# Side-chain swaps in a minibinder against a helix-turn-helix protein

The target was a helix-turn-helix domain-containing protein from Eubacteriales, possibly a single domain of it. Its site was a largely helical surface of nonpolar side chains bordered by charged ones, approached by a 90-residue minibinder.

Target sequence: MQPYSDVLSVAEASRFTGYHHNTLTNWCHNGYIRYFEISGGYMIPKSCLLNFLLSPHILDNYRPSKKLVDLAKEFSRQGKSTKKPTAK

Starting binder: SNPDGFTRRERRDYLWFIATNREARRLVREGRVEEARRLIRRAARESPGVRSLARIFVSNVRGYPGPSPSAAVVAALFAEAIREAEAEEQ

A model of the two together, with the target as the first chain:
């Protein structure tokens, strides 16, 4: 049902989205992203992060950060893309 | 392990969906709805992963009050394209 069932640390979510970890932590704390608190930090289910990122609020008012686009292209470059501007 | 916790396919599909969504919304704002439809159809036909992400987007647009007009149109185009792609796979 959910294609993205794993959980992410805030650091992993920050690397994927390109948002600063404080921004992600604030979104979690304010209830926009469901999370778990485990010793050493917050853990964010992938599906919860994706639901938030694909919400009208985010898509209408924010675009993926340049960092997210660049990072995603880097991780996909071995597959198909040749237009990567930066490393992972 | 993956530095951001996503597989290469998941990242490709996410990037593909985001790029398609952004471009389709731009085309719709410019009145170029048929071009947006073609772009959306291609992505949805070619990638089950894009369809999965698009379903999340469509559900979110339907669940929130007041999406932008272009987001509403693009959500409708994605819903149409998902239905068409699934029918073609039958």

All structures and effects were computed, and none was measured experimentally. Each variant was built on and compared with the current lead, initially the starting binder. Swaps were carried forward only where stated.

## R11W + S68N

Arg11, in binder helix 1, rested on target Phe16, while loop residue Ser68 hydrogen-bonded to target Asp60. The pair was predicted to reduce affinity. No reliable pose emerged, leaving the cause unresolved.

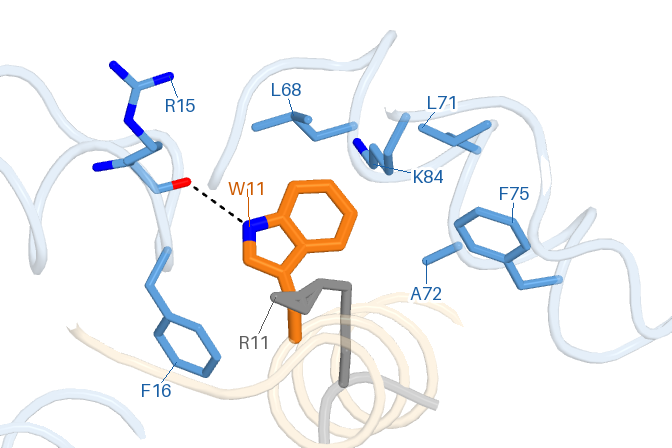
R11W near target Arg15, Phe16 and Phe75, with the old side chain gray, the new one orange and target residues blue. Dashes in these pictures mark polar contacts in a single prediction; only those that persist from model to model count as bonds in the text.

## F6M

Phe6, in the binder's N-terminal loop, lay against target Leu8, Phe16, Lys46 and Leu50. With F6M, modelling suggested, the binder might well bind less avidly. Methionine reached only Phe16 and Lys46, so a flexible chain probably filled this hydrophobic patch less fully than a ring.

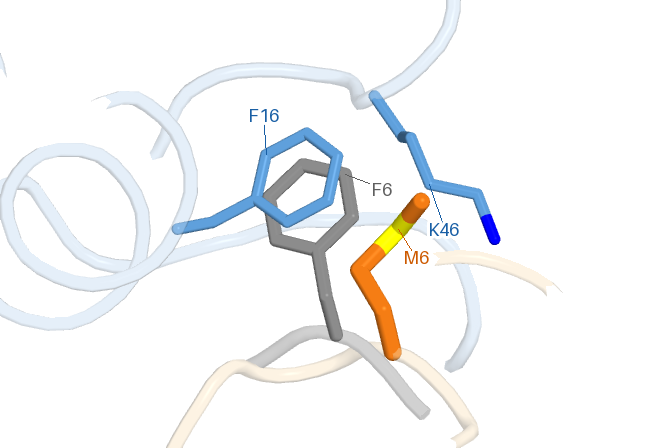
F6M with target Phe16 and Lys46.

## Y14W + N60S

Tyr14, in helix 1, contacted target Phe16, Leu50, Leu53 and Leu68. Asn60, in helix 3, hydrogen-bonded to the target backbone at Asn51 and Leu54. The predicted outcome was a loss of affinity. The pose was too uncertain to distinguish crowding by tryptophan from insufficient reach by serine.

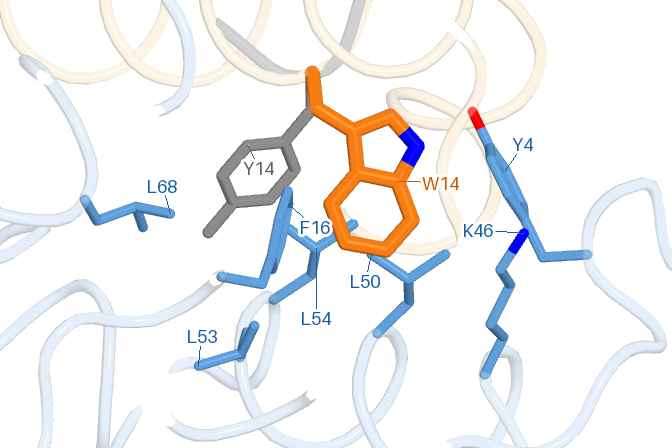
Y14W amid target Phe16, Leu50, Leu53 and Leu68, overlaid on the earlier pose.

## A71F

Ala71, in helix 4, only grazed target Asp60. Set against the current lead, the variant showed far superior predicted binding and replaced it. Phenylalanine covered target Pro56, Leu59 and Asp60. Burying this surface apparently outweighed the loss of binder Arg25's packing on Leu59 and a hydrogen bond from binder Ser68.

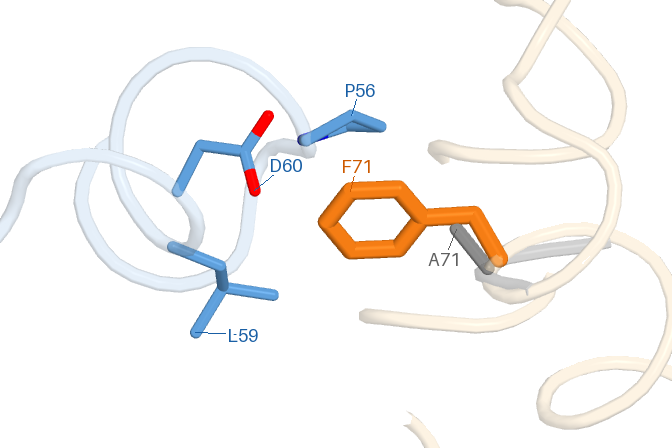
A71F with target Pro56, Leu59 and Asp60.

## R12E + I18L + R22L

In helix 1, Arg12 had no stable contact, Ile18 brushed target Leu54 and Leu59, and Arg22 brushed target Tyr62 and Pro64. Introducing the swaps gave tighter predicted binding, and all were carried forward. In a shifted pose, Glu12 met target Phe75, Leu18 met Pro64, Leu68 and Ala72, and Leu22 met Val69. Broader nonpolar packing plausibly helped, although individual contributions were not separated here.

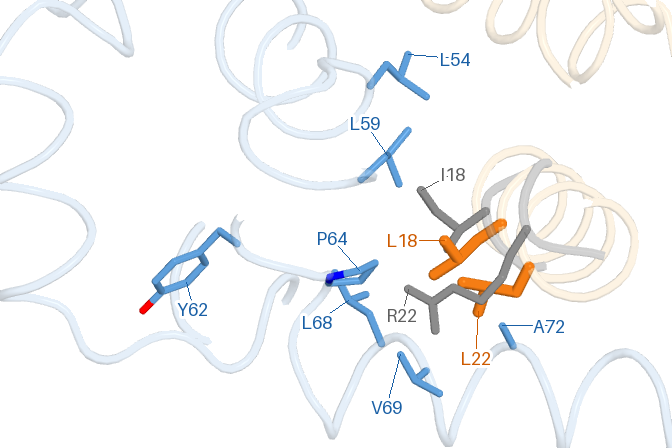
I18L and R22L near target Pro64, Leu68, Val69 and Ala72.

## G66H

Gly66, in a binder loop, made no lasting target contact. The swap was computed to be essentially affinity-neutral and was not retained. Histidine also stayed clear of the target, consistent with a position outside the interface.

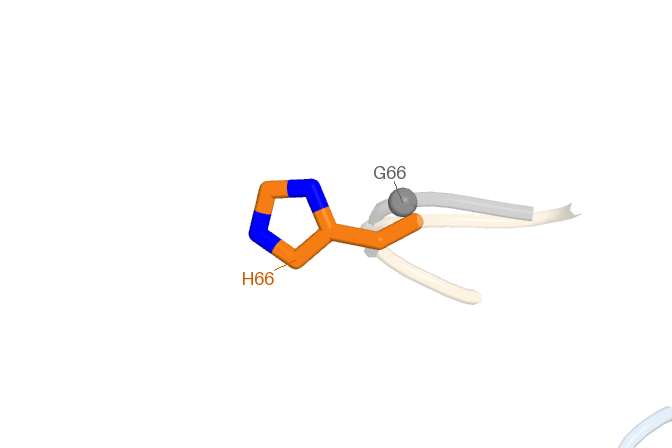
G66H, with no target residue close enough to draw.

## L18I

Binder Leu18 sat against target Pro64, Leu68 and Ala72. With L18I, the binder was expected to bind far less avidly. Isoleucine kept Pro64 and Ala72 but missed Leu68. Because these side chains are isomers, shape probably mattered more than hydrophobicity, with branching next to the backbone fitting less well.

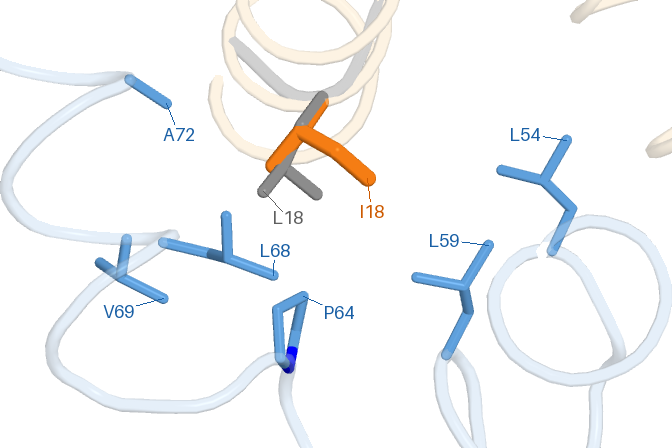
L18I with target Pro64, Leu68 and Ala72.

## W16L + N60F

Trp16, in helix 1, touched target Phe75 and Ser81, while binder Asn60 hydrogen-bonded to target Asn51 and Leu54. A loss of affinity was predicted. Leu16 retained only Phe75, and Phe60 lay on target Asn51, Ser55 and Pro56 without hydrogen bonding. Either the smaller surface or the missing polar anchor could have been responsible.

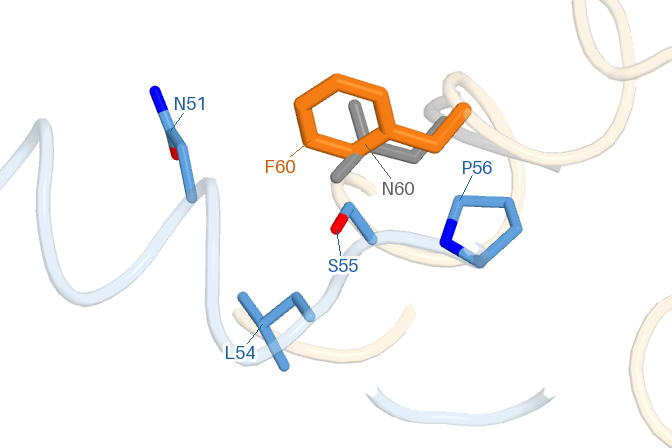
N60F with target Asn51, Leu54, Ser55 and Pro56.

## G5N + F6I + L18Q

Binder Gly5 made a backbone hydrogen bond to target Lys46, Phe6 covered the patch around target Phe16, and Leu18 contacted target Pro64, Leu68 and Ala72. Modelled binding was far inferior to that of the current lead. The pose moved, the N-terminal loop disengaged, and polar Gln18 lay against target Leu54 and Leu68. Disturbing separate anchors together probably compounded the cost.

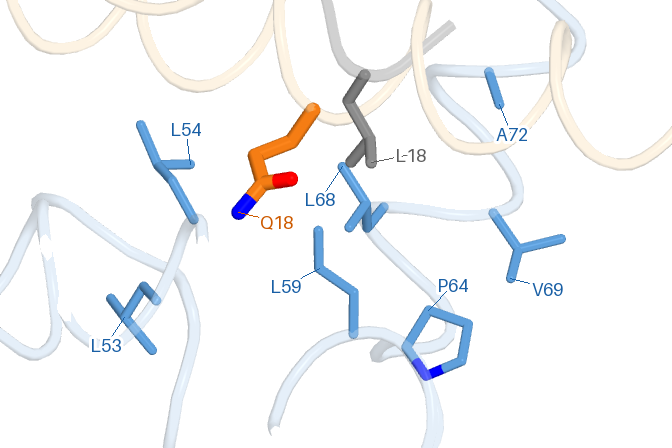
L18Q near target Leu54, Pro64, Leu68 and Ala72.

## R8Y + L15Y + L22K

In helix 1, Arg8 lay near the like-charged target Lys80, Leu15 contacted target Leu71, Ala72 and Phe75, and Leu22 contacted target Val69. These swaps gave much looser predicted binding. Tyr8 merely skimmed the target's tail, Tyr15 exchanged Ala72 for Leu68, and Lys22 made no stable contact. Binder Leu18 also left target Pro64, suggesting that added bulk or charge had unseated the helix.

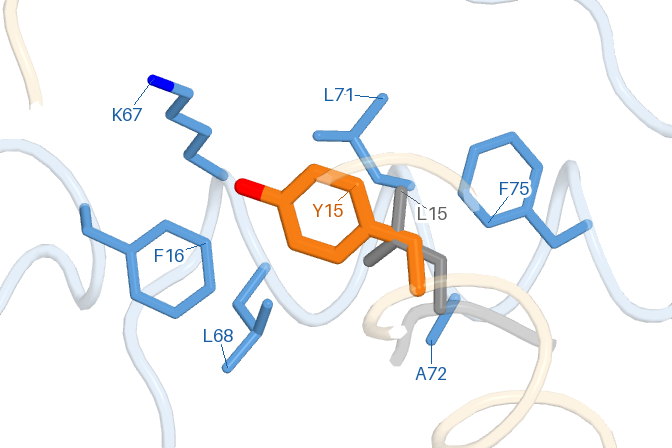
L15Y with target Leu68, Leu71, Ala72 and Phe75.

## E12R + L15V + L22R

Binder Glu12 touched target Phe75, while Leu15 and Leu22 lay along the same target helix. The combination was modelled as affinity-reducing. Arg12 still reached Phe75, but Val15 kept only target Ala72 and Arg22 lost Val69. Binder Leu18 also lost packing, so thinner hydrophobic coverage was a likely cause.

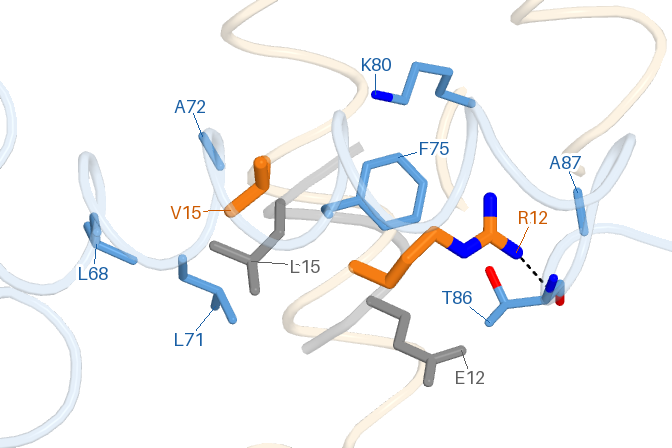
L15V and E12R near target Leu71, Ala72 and Phe75.

## N21G + E46G + I56V

Binder Asn21 grazed target Leu59, Glu46 in helix 2 had no stable contact, and Ile56 in helix 3 rested on target Asn51 and Leu54. The model suggested far less avid binding. The pose shifted, and Val56 scarcely reached Leu54. The shorter side chain may have contributed, as may the glycines, which tend to destabilize helices.

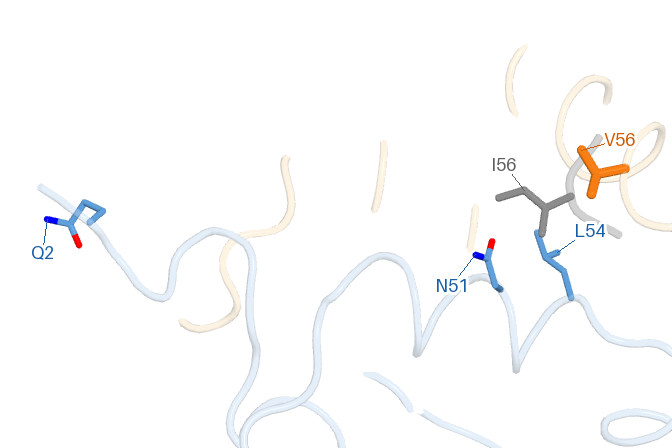
I56V with target Gln2, Asn51 and Leu54.

## P3M + F6D + R25I

Binder Pro3 made a backbone hydrogen bond to target Arg15, and Phe6 occupied its hydrophobic patch. Binder Arg25 formed a salt bridge with target Asp60 and a hydrogen bond to the Leu59 backbone. The predicted outcome was a large loss of affinity. The pose changed, and none of the new residues held a contact. Aspartate was probably ill suited to the nonpolar patch, and isoleucine could not replace arginine's polar bonds.

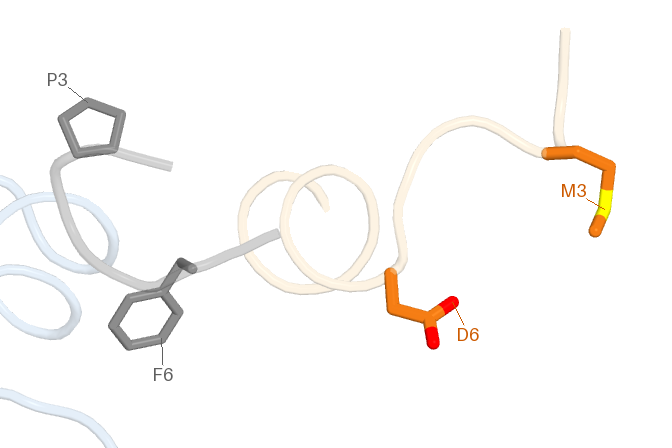
F6D and P3M, with no target residue close enough to draw.

## F17I + E46D + I56N

Binder Phe17 and Ile56 both contacted target Leu54, whereas Glu46 had no regular partner. Against the current lead, computed binding was far inferior. Ile17 kept Leu54 and Asp46 remained unengaged, but Asn56 lost contact and binder Asn60 lost its bond to the Leu54 backbone. A polar residue at 56 may have loosened helix 3.

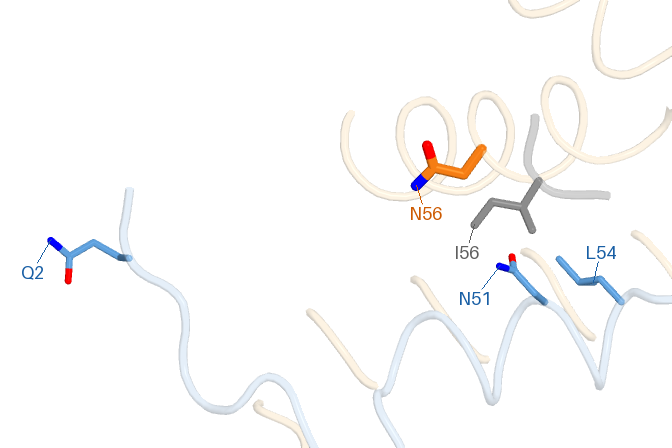
I56N with target Gln2, Asn51 and Leu54.

## E46L + S68V

Binder Glu46 made no stable contact, while Ser68 bonded to target Asp60 through both backbone and side chain. Introducing the pair loosened predicted binding. Leu46 found no partner, and Val68 only brushed Asp60. The lost hydrogen bonds offered the simplest explanation, although neither swap was tested alone.

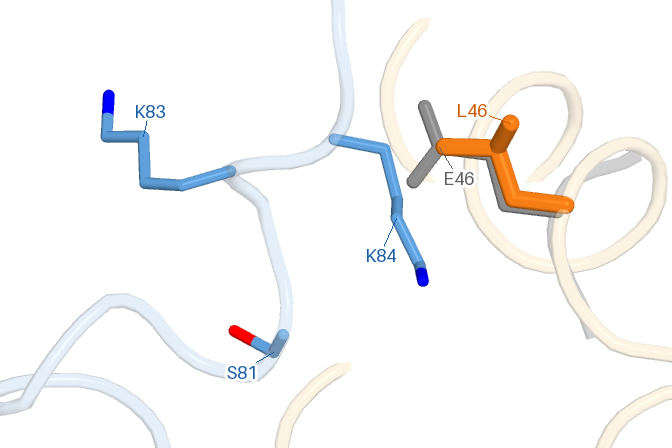
E46L near target Ser81, Lys83 and Lys84.

## P3E + V61A

The backbone of binder Pro3 bonded to target Arg15, and Val61, in helix 3, grazed target Pro56. The pair was predicted to enhance affinity, and the variant became the current lead. Glu3 and Ala61 made the same contacts as their predecessors, so contacts did not explain the gain. Glutamate might have complemented Arg15's charge, but no salt bridge appeared.

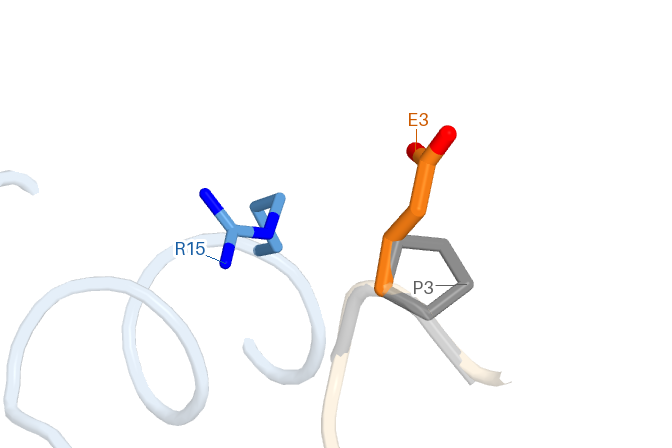
P3E with target Arg15.

## F6H + F17Y

Binder Phe6 contacted target Leu8, Phe16, Lys46, Leu49 and Leu50, and Phe17 contacted target Leu54. With these swaps, much less avid binding was expected. Tyr17 kept Leu54, but the pose shifted, His6 disengaged, and binder residues 3 and 4 left target Arg15. A smaller, polar ring was probably a poor substitute at position 6.

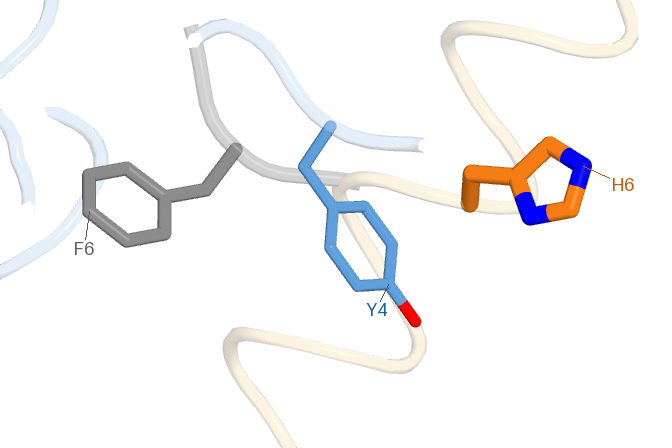
F6H near target Tyr4.

## Y14L + L15A + L18I

Binder Tyr14 contacted target Phe16, Leu53 and Leu68, while Leu15 and Leu18 covered the target surface from Pro64 to Phe75. The prediction was a loss of affinity. Leu14 touched only Phe16 and Leu50, Ala15 lost Ala72, and Ile18 lost Pro64. Helix 1 probably fitted less closely. The penalty was milder than for L18I alone, which the contacts did not explain.

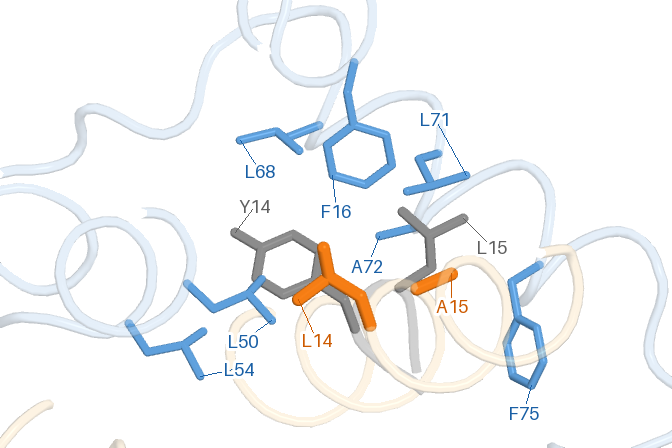
Y14L and L15A near target Phe16, Leu50, Ala72 and Phe75.

## The resulting design and the target's preferences

The best design carried P3E + R12E + I18L + R22L + V61A + A71F. It had a confidently modelled interface and far better predicted binding than the starting binder.

Final binder: SNEDGFTRREREDYLWFLATNLEARRLVREGRVEEARRLIRRAARESPGVRSLARIFVSNARGYPGPSPSFAVVAALFAEAIREAEAEEQ

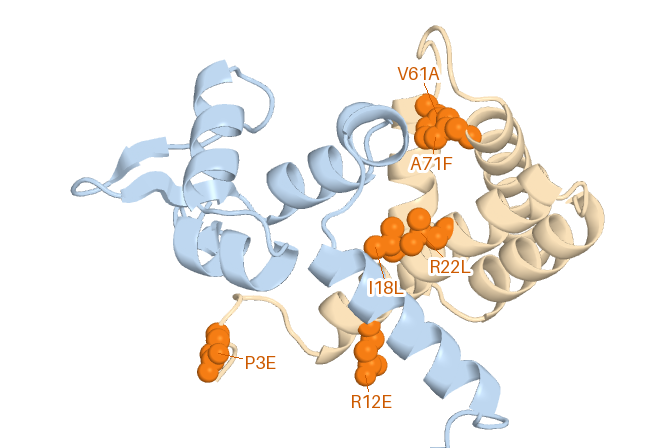
The final complex, with the target pale blue, the binder pale orange and side chains differing from the start as orange spheres.

The predictions favored well-fitted hydrophobic side chains at separate points on this target. Swaps tested alone supported Phe6 on the patch around target Phe16 and Leu50, Leu18 against target Pro64, Leu68 and Ala72, and Phe71 over target Pro56 and Leu59. Combined swaps, less decisively, supported Tyr14, Leu15 and Leu22 in helix 1 and Ile56 beside target Leu54.

At the polar margins, the models favored keeping binder Arg25 and Ser68 beside target Asp60, and binder Asn60 bonded to the target backbone, although none was tested alone. They argued against replacing Phe6, placing isoleucine at 18, shortening the side chains at 15 or 56, putting charged or polar residues at 18, 22 or 56, and exchanging hydrogen-bonding side chains for nonpolar ones.